# A helical minibinder against a DUF1642 protein

The binder covers a mostly helical surface of a bacterial DUF1642 domain-containing protein. Several isoleucines and a phenylalanine form a hydrophobic patch there, bordered by acidic side chains and an arginine. Every structure and binding outcome described here is computed rather than measured.

Target sequence: MNKKVLIDKQALIDELLKIPGVGSNSDALETIKRFPSYEQQKPVVPQFVAEWFEDNKDALDIAIFIKIRDLDAEEWPHKIDFENWLDVAENKPIETLIRMKDGYEIEKVLKYIVKIGKLYLKEPLGDISNFTILTTWDKKCAYPFSSFHMADIHAAKFEGAVVEVAEG

Starting binder, 82 residues: SRRRLERELRRLERMRDRDLRLFEKALRFYYGQQRGERVPPYDADDRAIAQMSDDELWEYGIELLTEILELRRAMKRIRAQL

Initially, the binder's first helix lays L20, F23 and L27 against target R69, F65 and I62, respectively. Its third helix runs across target I68, I94 and I98 toward target E83 and D87.

Each step makes one change to the reference, meaning the best design so far. Target residues are always identified as such, and all others belong to the binder.

## Position 59 and the ring at 23

Step 1. Is binding to the target enhanced by the E59M variant?

Prediction: No, it is essentially unaltered. Neither glutamate nor methionine keeps a lasting contact from this third-helix position, so the added hydrophobic surface apparently finds no partner. The starting design remains the reference.

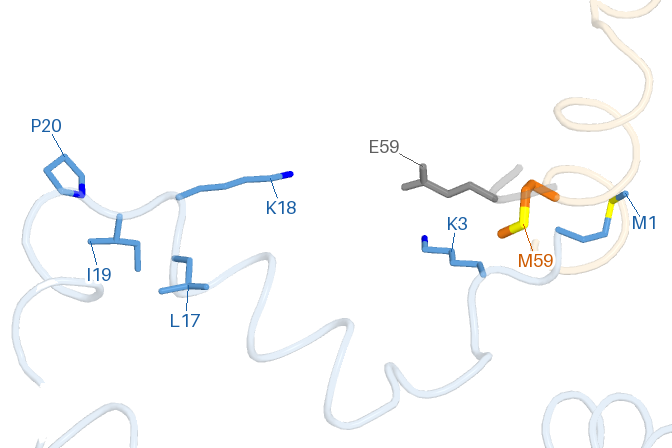
E59M near target L17, K18, I19 and P20, with the old side chain gray, the new one orange and target residues blue. Only one of the repeated predictions is pictured each time, with dashes for its possible hydrogen bonds; the discussion ignores those that don't recur across predictions.

Step 2. Is binding diminished in the F23W variant?

Prediction: No, it is about the same. Tryptophan rests against target F65 as phenylalanine does, suggesting there is room for a larger ring. Elsewhere, R72 loses its salt bridge to target E83 at no evident net cost. F23 stays.

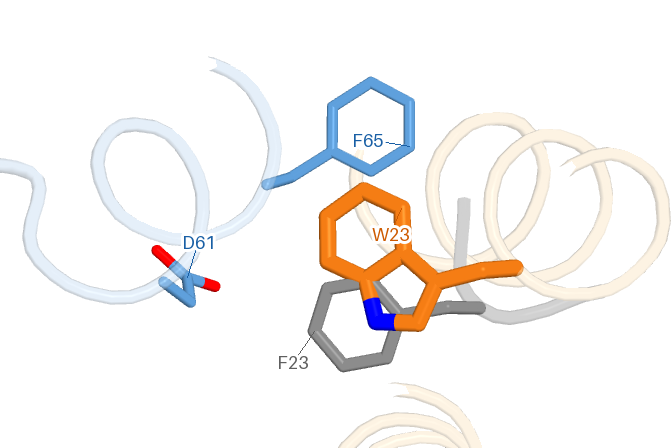
F23W beside target D61 and F65.

Step 3. Would E59Q disrupt binding?

Prediction: No, binding looks undisturbed. Glutamine removes the charge while keeping a similar shape, and it too forms no stable contact with the target. The reference keeps E59.

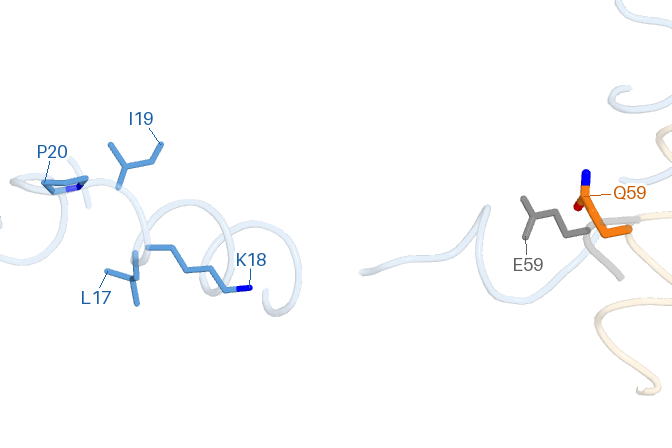
E59Q with target L17, K18, I19 and P20.

## Around target F65 and I94

Step 4. Does L69K enhance binding?

Prediction: No, binding is diminished. On the third helix, L69 lies against target I68 and I94. The lysine variant cannot be placed reliably on the target, plausibly because a charge is costly to bury between isoleucines. L69 is retained.

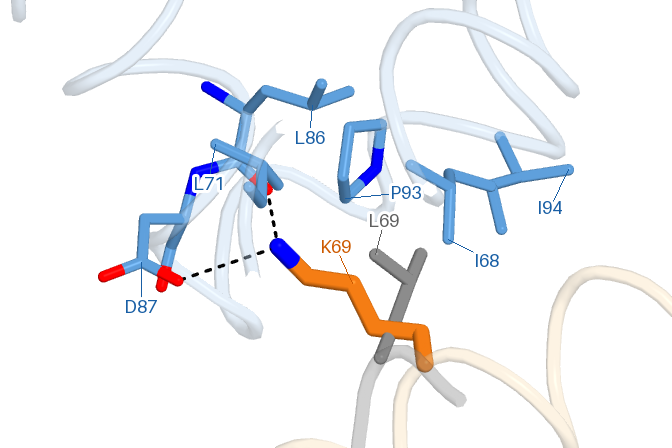
L69K among target I68, L71, P93 and I94.

Step 5. Is binding diminished in the L20Y variant?

Prediction: No; it is enhanced. Leucine at this first-helix position meets only target R69, whereas tyrosine also reaches target F65. The broad ring may help by spanning both side chains. L20Y joins the reference.

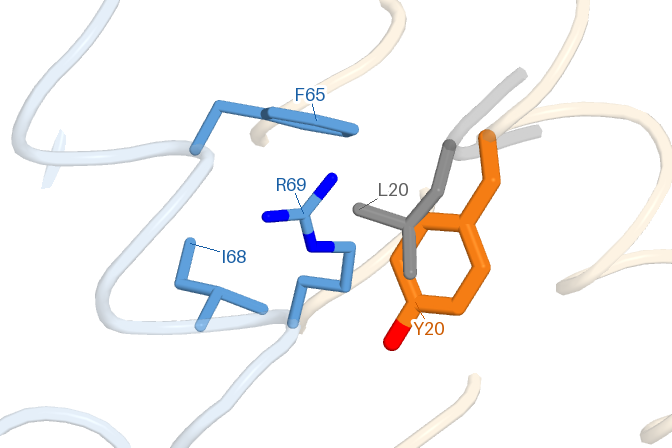
L20Y beside target F65, I68 and R69.

Step 6. Would L65K disrupt binding?

Prediction: Yes, severely. In the reference, L65 on the third helix nestles among target I64, F65 and I94. With lysine, no dependable arrangement of the complex emerges. These nonpolar neighbors probably cannot compensate for stripping water from a charged group. L65 stays.

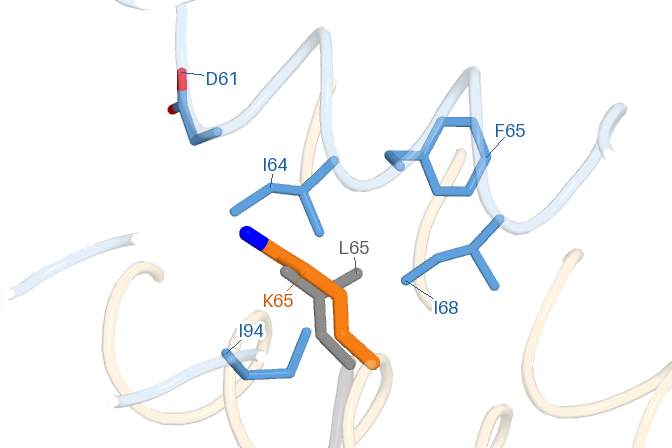
L65K among target I64, F65, I68 and I94.

Step 7. Is binding enhanced by the T66Q variant?

Prediction: Yes, it is enhanced. Threonine only grazes target I94 from the third helix, while glutamine settles against it. Extra reach is the likely benefit, since even a polar side chain has methylene groups that can pack. T66Q is carried forward with L20Y.

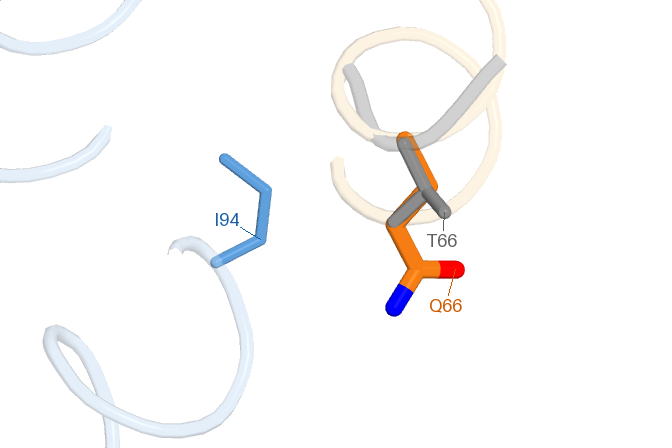
T66Q next to target I94.

## The first helix at target I62

Step 8. Does L27A diminish binding?

Prediction: No; binding is enhanced. Alanine gives up leucine's contact with target I62, but F23 now meets that residue, and L65 gains a contact with target D61. Trimming one side chain may let others seat better. The reference now carries L20Y, T66Q and L27A.

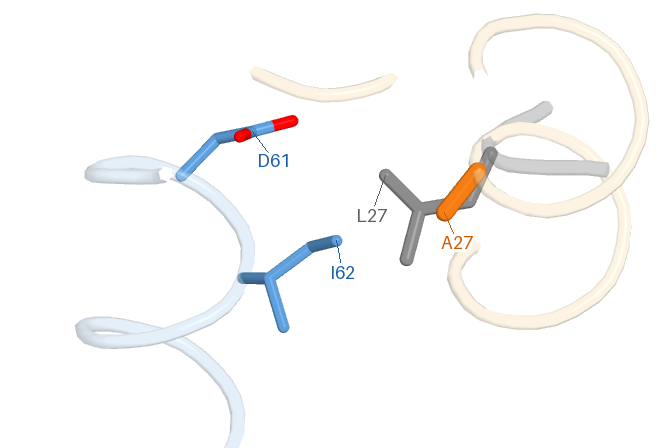
L27A near target D61 and I62.

Step 9. Would F23L disrupt binding?

Prediction: Yes, it is badly disrupted. Phenylalanine spans target D61, I62 and F65, whereas leucine meets target I62 and I66 in a shifted complex. Y20 and E24 both lose hold of target F65, and new contacts from Y31 and K76 apparently fail to compensate. Hydrophobicity alone seems insufficient here, and F23 stays.

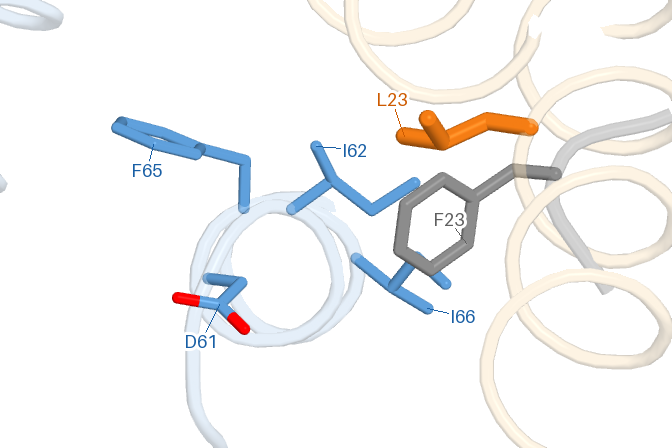
F23L with target D61, I62, F65 and I66.

## Along the third helix

Step 10. Is binding enhanced by the Q66I variant?

Prediction: No, it is essentially unaltered. Isoleucine keeps the contact with target I94 and adds one with target E95. Resting against target I94 may be enough, whether the side chain is polar or not. The reference keeps Q66.

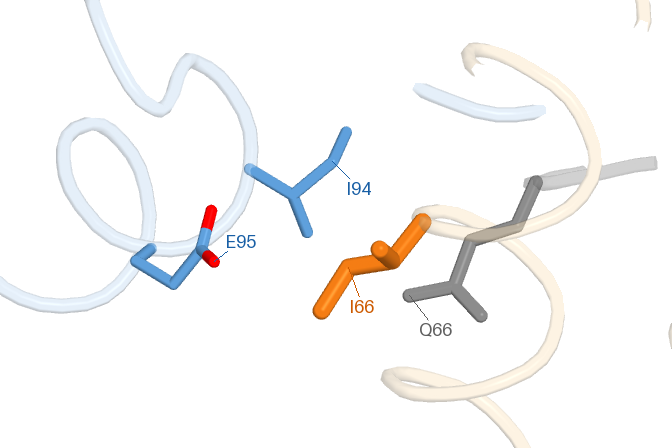
Q66I beside target I94 and E95.

Step 11. Is binding diminished in the L69A variant?

Prediction: No, it holds about level. Leucine touches target I68, P93 and I94, and alanine only the last. Meanwhile K76 gains packing against target D87, and W58 leaves target I98. This tolerance suggests that lysine's trouble in step 4 comes from its charge or length more than from losing leucine. L69 stays.

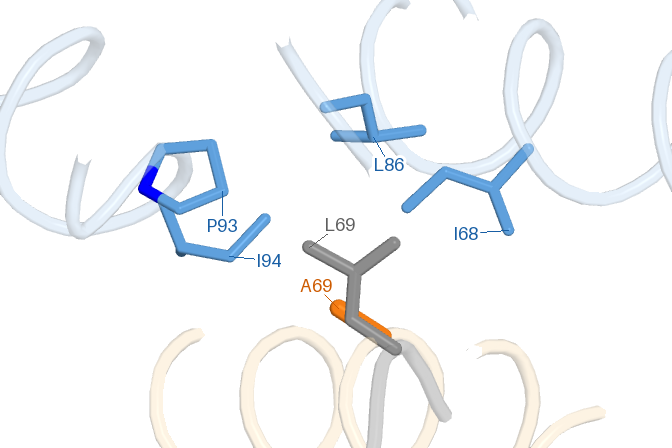
L69A among target I68, L86, P93 and I94.

Step 12. Would R73Y disrupt binding?

Prediction: No, binding looks undisturbed. Both side chains lie against target D87 and A89. Arginine hydrogen-bonds to the backbone of target L86 and D87, and tyrosine keeps the first of these bonds, so the charge seems dispensable. Elsewhere, W58 and R72 lose some packing and K76 approaches the like-charged target K79, without a clear penalty. R73 is retained.

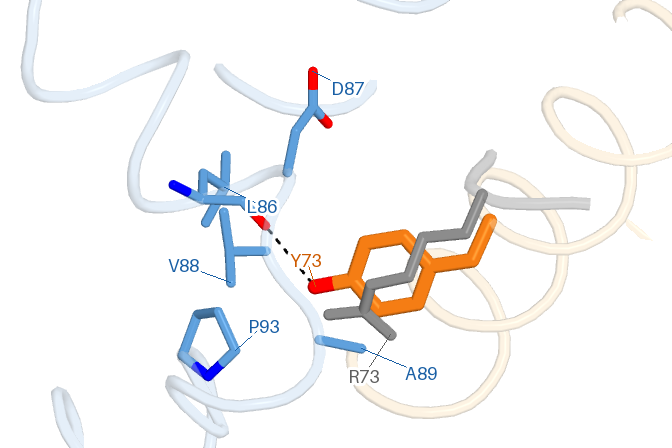
R73Y beside target L86, D87, V88 and A89.

Step 13. Does L65W enhance binding?

Prediction: No, binding is greatly diminished. Leucine fits among target D61, I64, F65 and I94, but tryptophan sits against target F65, I68 and R69. The binder shifts, and Y20, F23 and E24 all lose contacts. The ring is probably too bulky for leucine's place, so L65 stays.

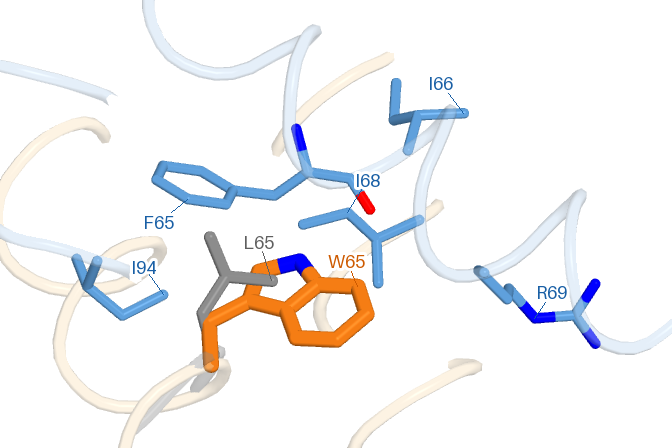
L65W with target F65, I68, R69 and I94, the old binder superimposed on the new pose.

Step 14. Is binding diminished in the R72E variant?

Prediction: Yes, greatly. Arginine forms salt bridges with target D72, E83 and D87, while the glutamate variant finds no convincing placement. Reversing the charge presumably turns attraction to this acidic cluster into repulsion. The reference keeps R72.

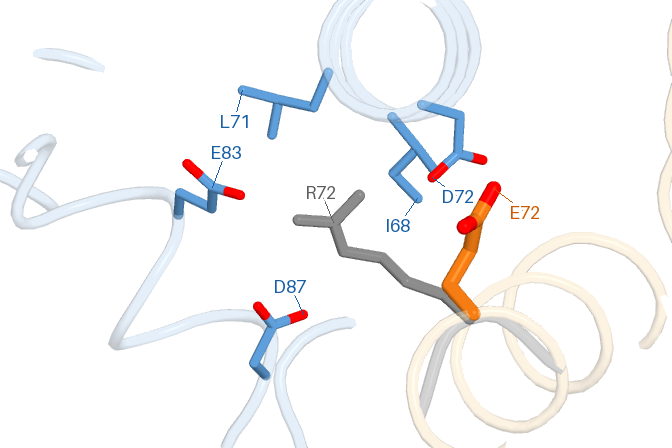
R72E with target D72, E83 and D87, the variant superimposed on the earlier design's pose.

## The side chains flanking target F65

Step 15. Would Y20Q disrupt binding?

Prediction: No, it looks much the same. Tyrosine contacts target F65 and R69 and hydrogen-bonds to target D72. Glutamine retains only target F65, and W58 slips off target I98. A ring thus seems unnecessary at position 20, although Y20 stays.

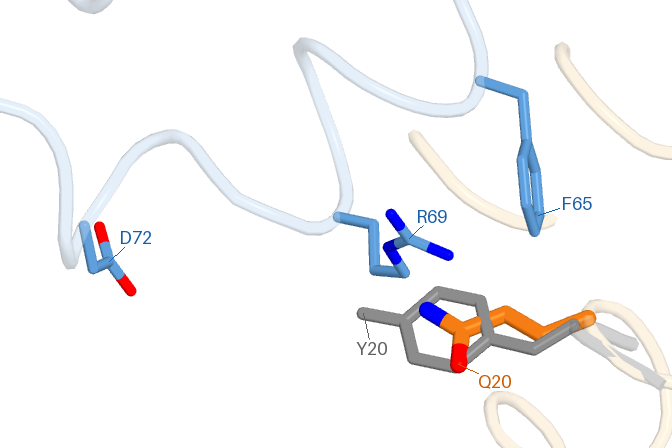
Y20Q near target F65, R69 and D72.

Step 16. Is binding enhanced by the L65A variant?

Prediction: No, it is sharply diminished. Alanine touches target I68 and I94, losing leucine's contacts with target D61, I64 and F65. The binder moves, taking Y20 off target F65 and R69 and bringing F23 onto target I68 and R69. A methyl group likely fills too little space to hold the helices in position. L65 is retained.

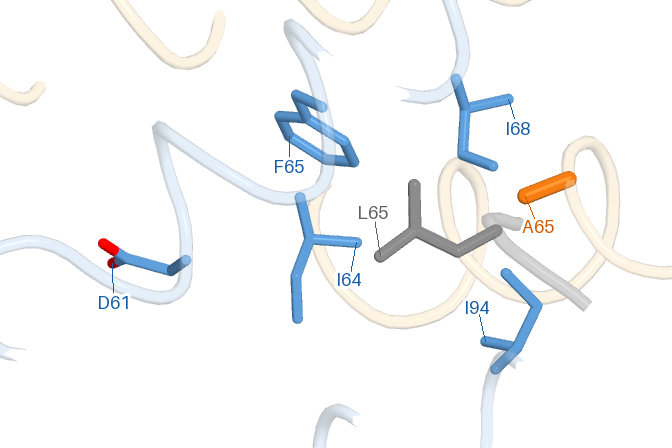
L65A among target D61, I64, F65, I68 and I94.

Step 17. Does Y20R diminish binding?

Prediction: No, binding is about equal. Arginine preserves the contacts with target F65 and R69 and replaces the hydrogen bond to target D72 with a salt bridge. R16 also pairs with target D72, while E24 loses its bridge to target R69, so gains and losses may cancel. Y20 stays.

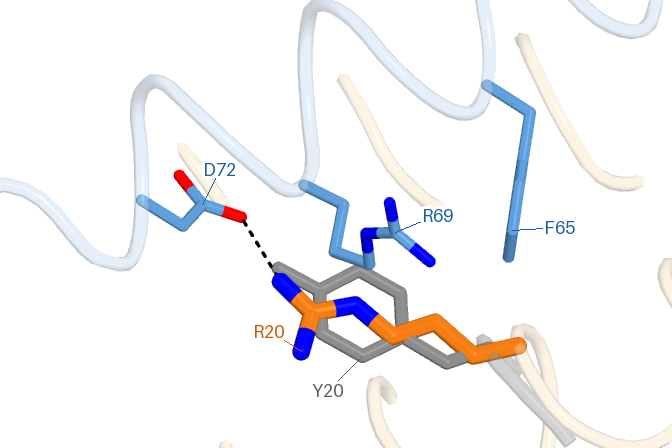
Y20R beside target F65, R69 and D72.

Step 18. Would F23N disrupt binding?

Prediction: Yes, severely. Phenylalanine's packing across target D61, I62 and F65 gives way to a hydrogen bond with the backbone of target I62. The binder repositions, and Y20, E24 and L65 lose contacts as Y30 and W58 move onto target I62. A small polar group apparently cannot stand in for the ring, and F23 stays.

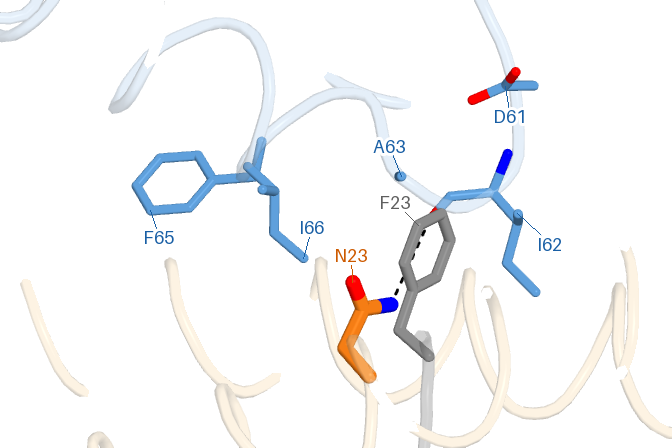
F23N with target D61, I62, F65 and I66.

## The whole interface

The best design combines L20Y, L27A and T66Q, and is predicted to bind far better than the start.

Final binder: SRRRLERELRRLERMRDRDYRLFEKAARFYYGQQRGERVPPYDADDRAIAQMSDDELWEYGIELLQEILELRRAMKRIRAQL

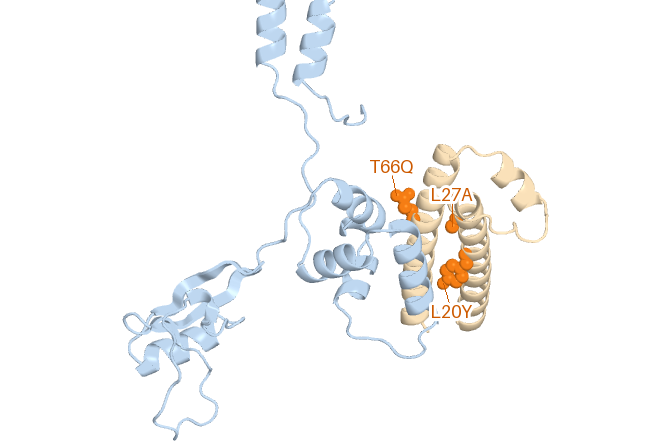
The final complex, with the target pale blue, the binder pale orange and side chains that differ from the start as orange spheres.

Among the positions tested, the predictions favor three anchors. Position 65 prefers leucine in the hydrophobic patch, where alanine, tryptophan and lysine all fare far worse. Position 23 prefers an aromatic ring against target F65: phenylalanine serves, as does tryptophan in the starting design. Position 72 favors arginine facing target D72, E83 and D87.

Around these anchors, the predictions allow more freedom. Tyrosine, glutamine and arginine do comparably at 20, and all reach target F65. Glutamine and isoleucine both suit 66, against target I94, and the smaller alanine is preferred to leucine at 27. Position 69 accepts alanine, 73 accepts tyrosine, and 59 is indifferent to the changes tried.

For predicted binding, the choices to avoid are lysine at 65 or 69, a much larger or smaller side chain at 65, loss of the ring at 23, and a negative charge at 72.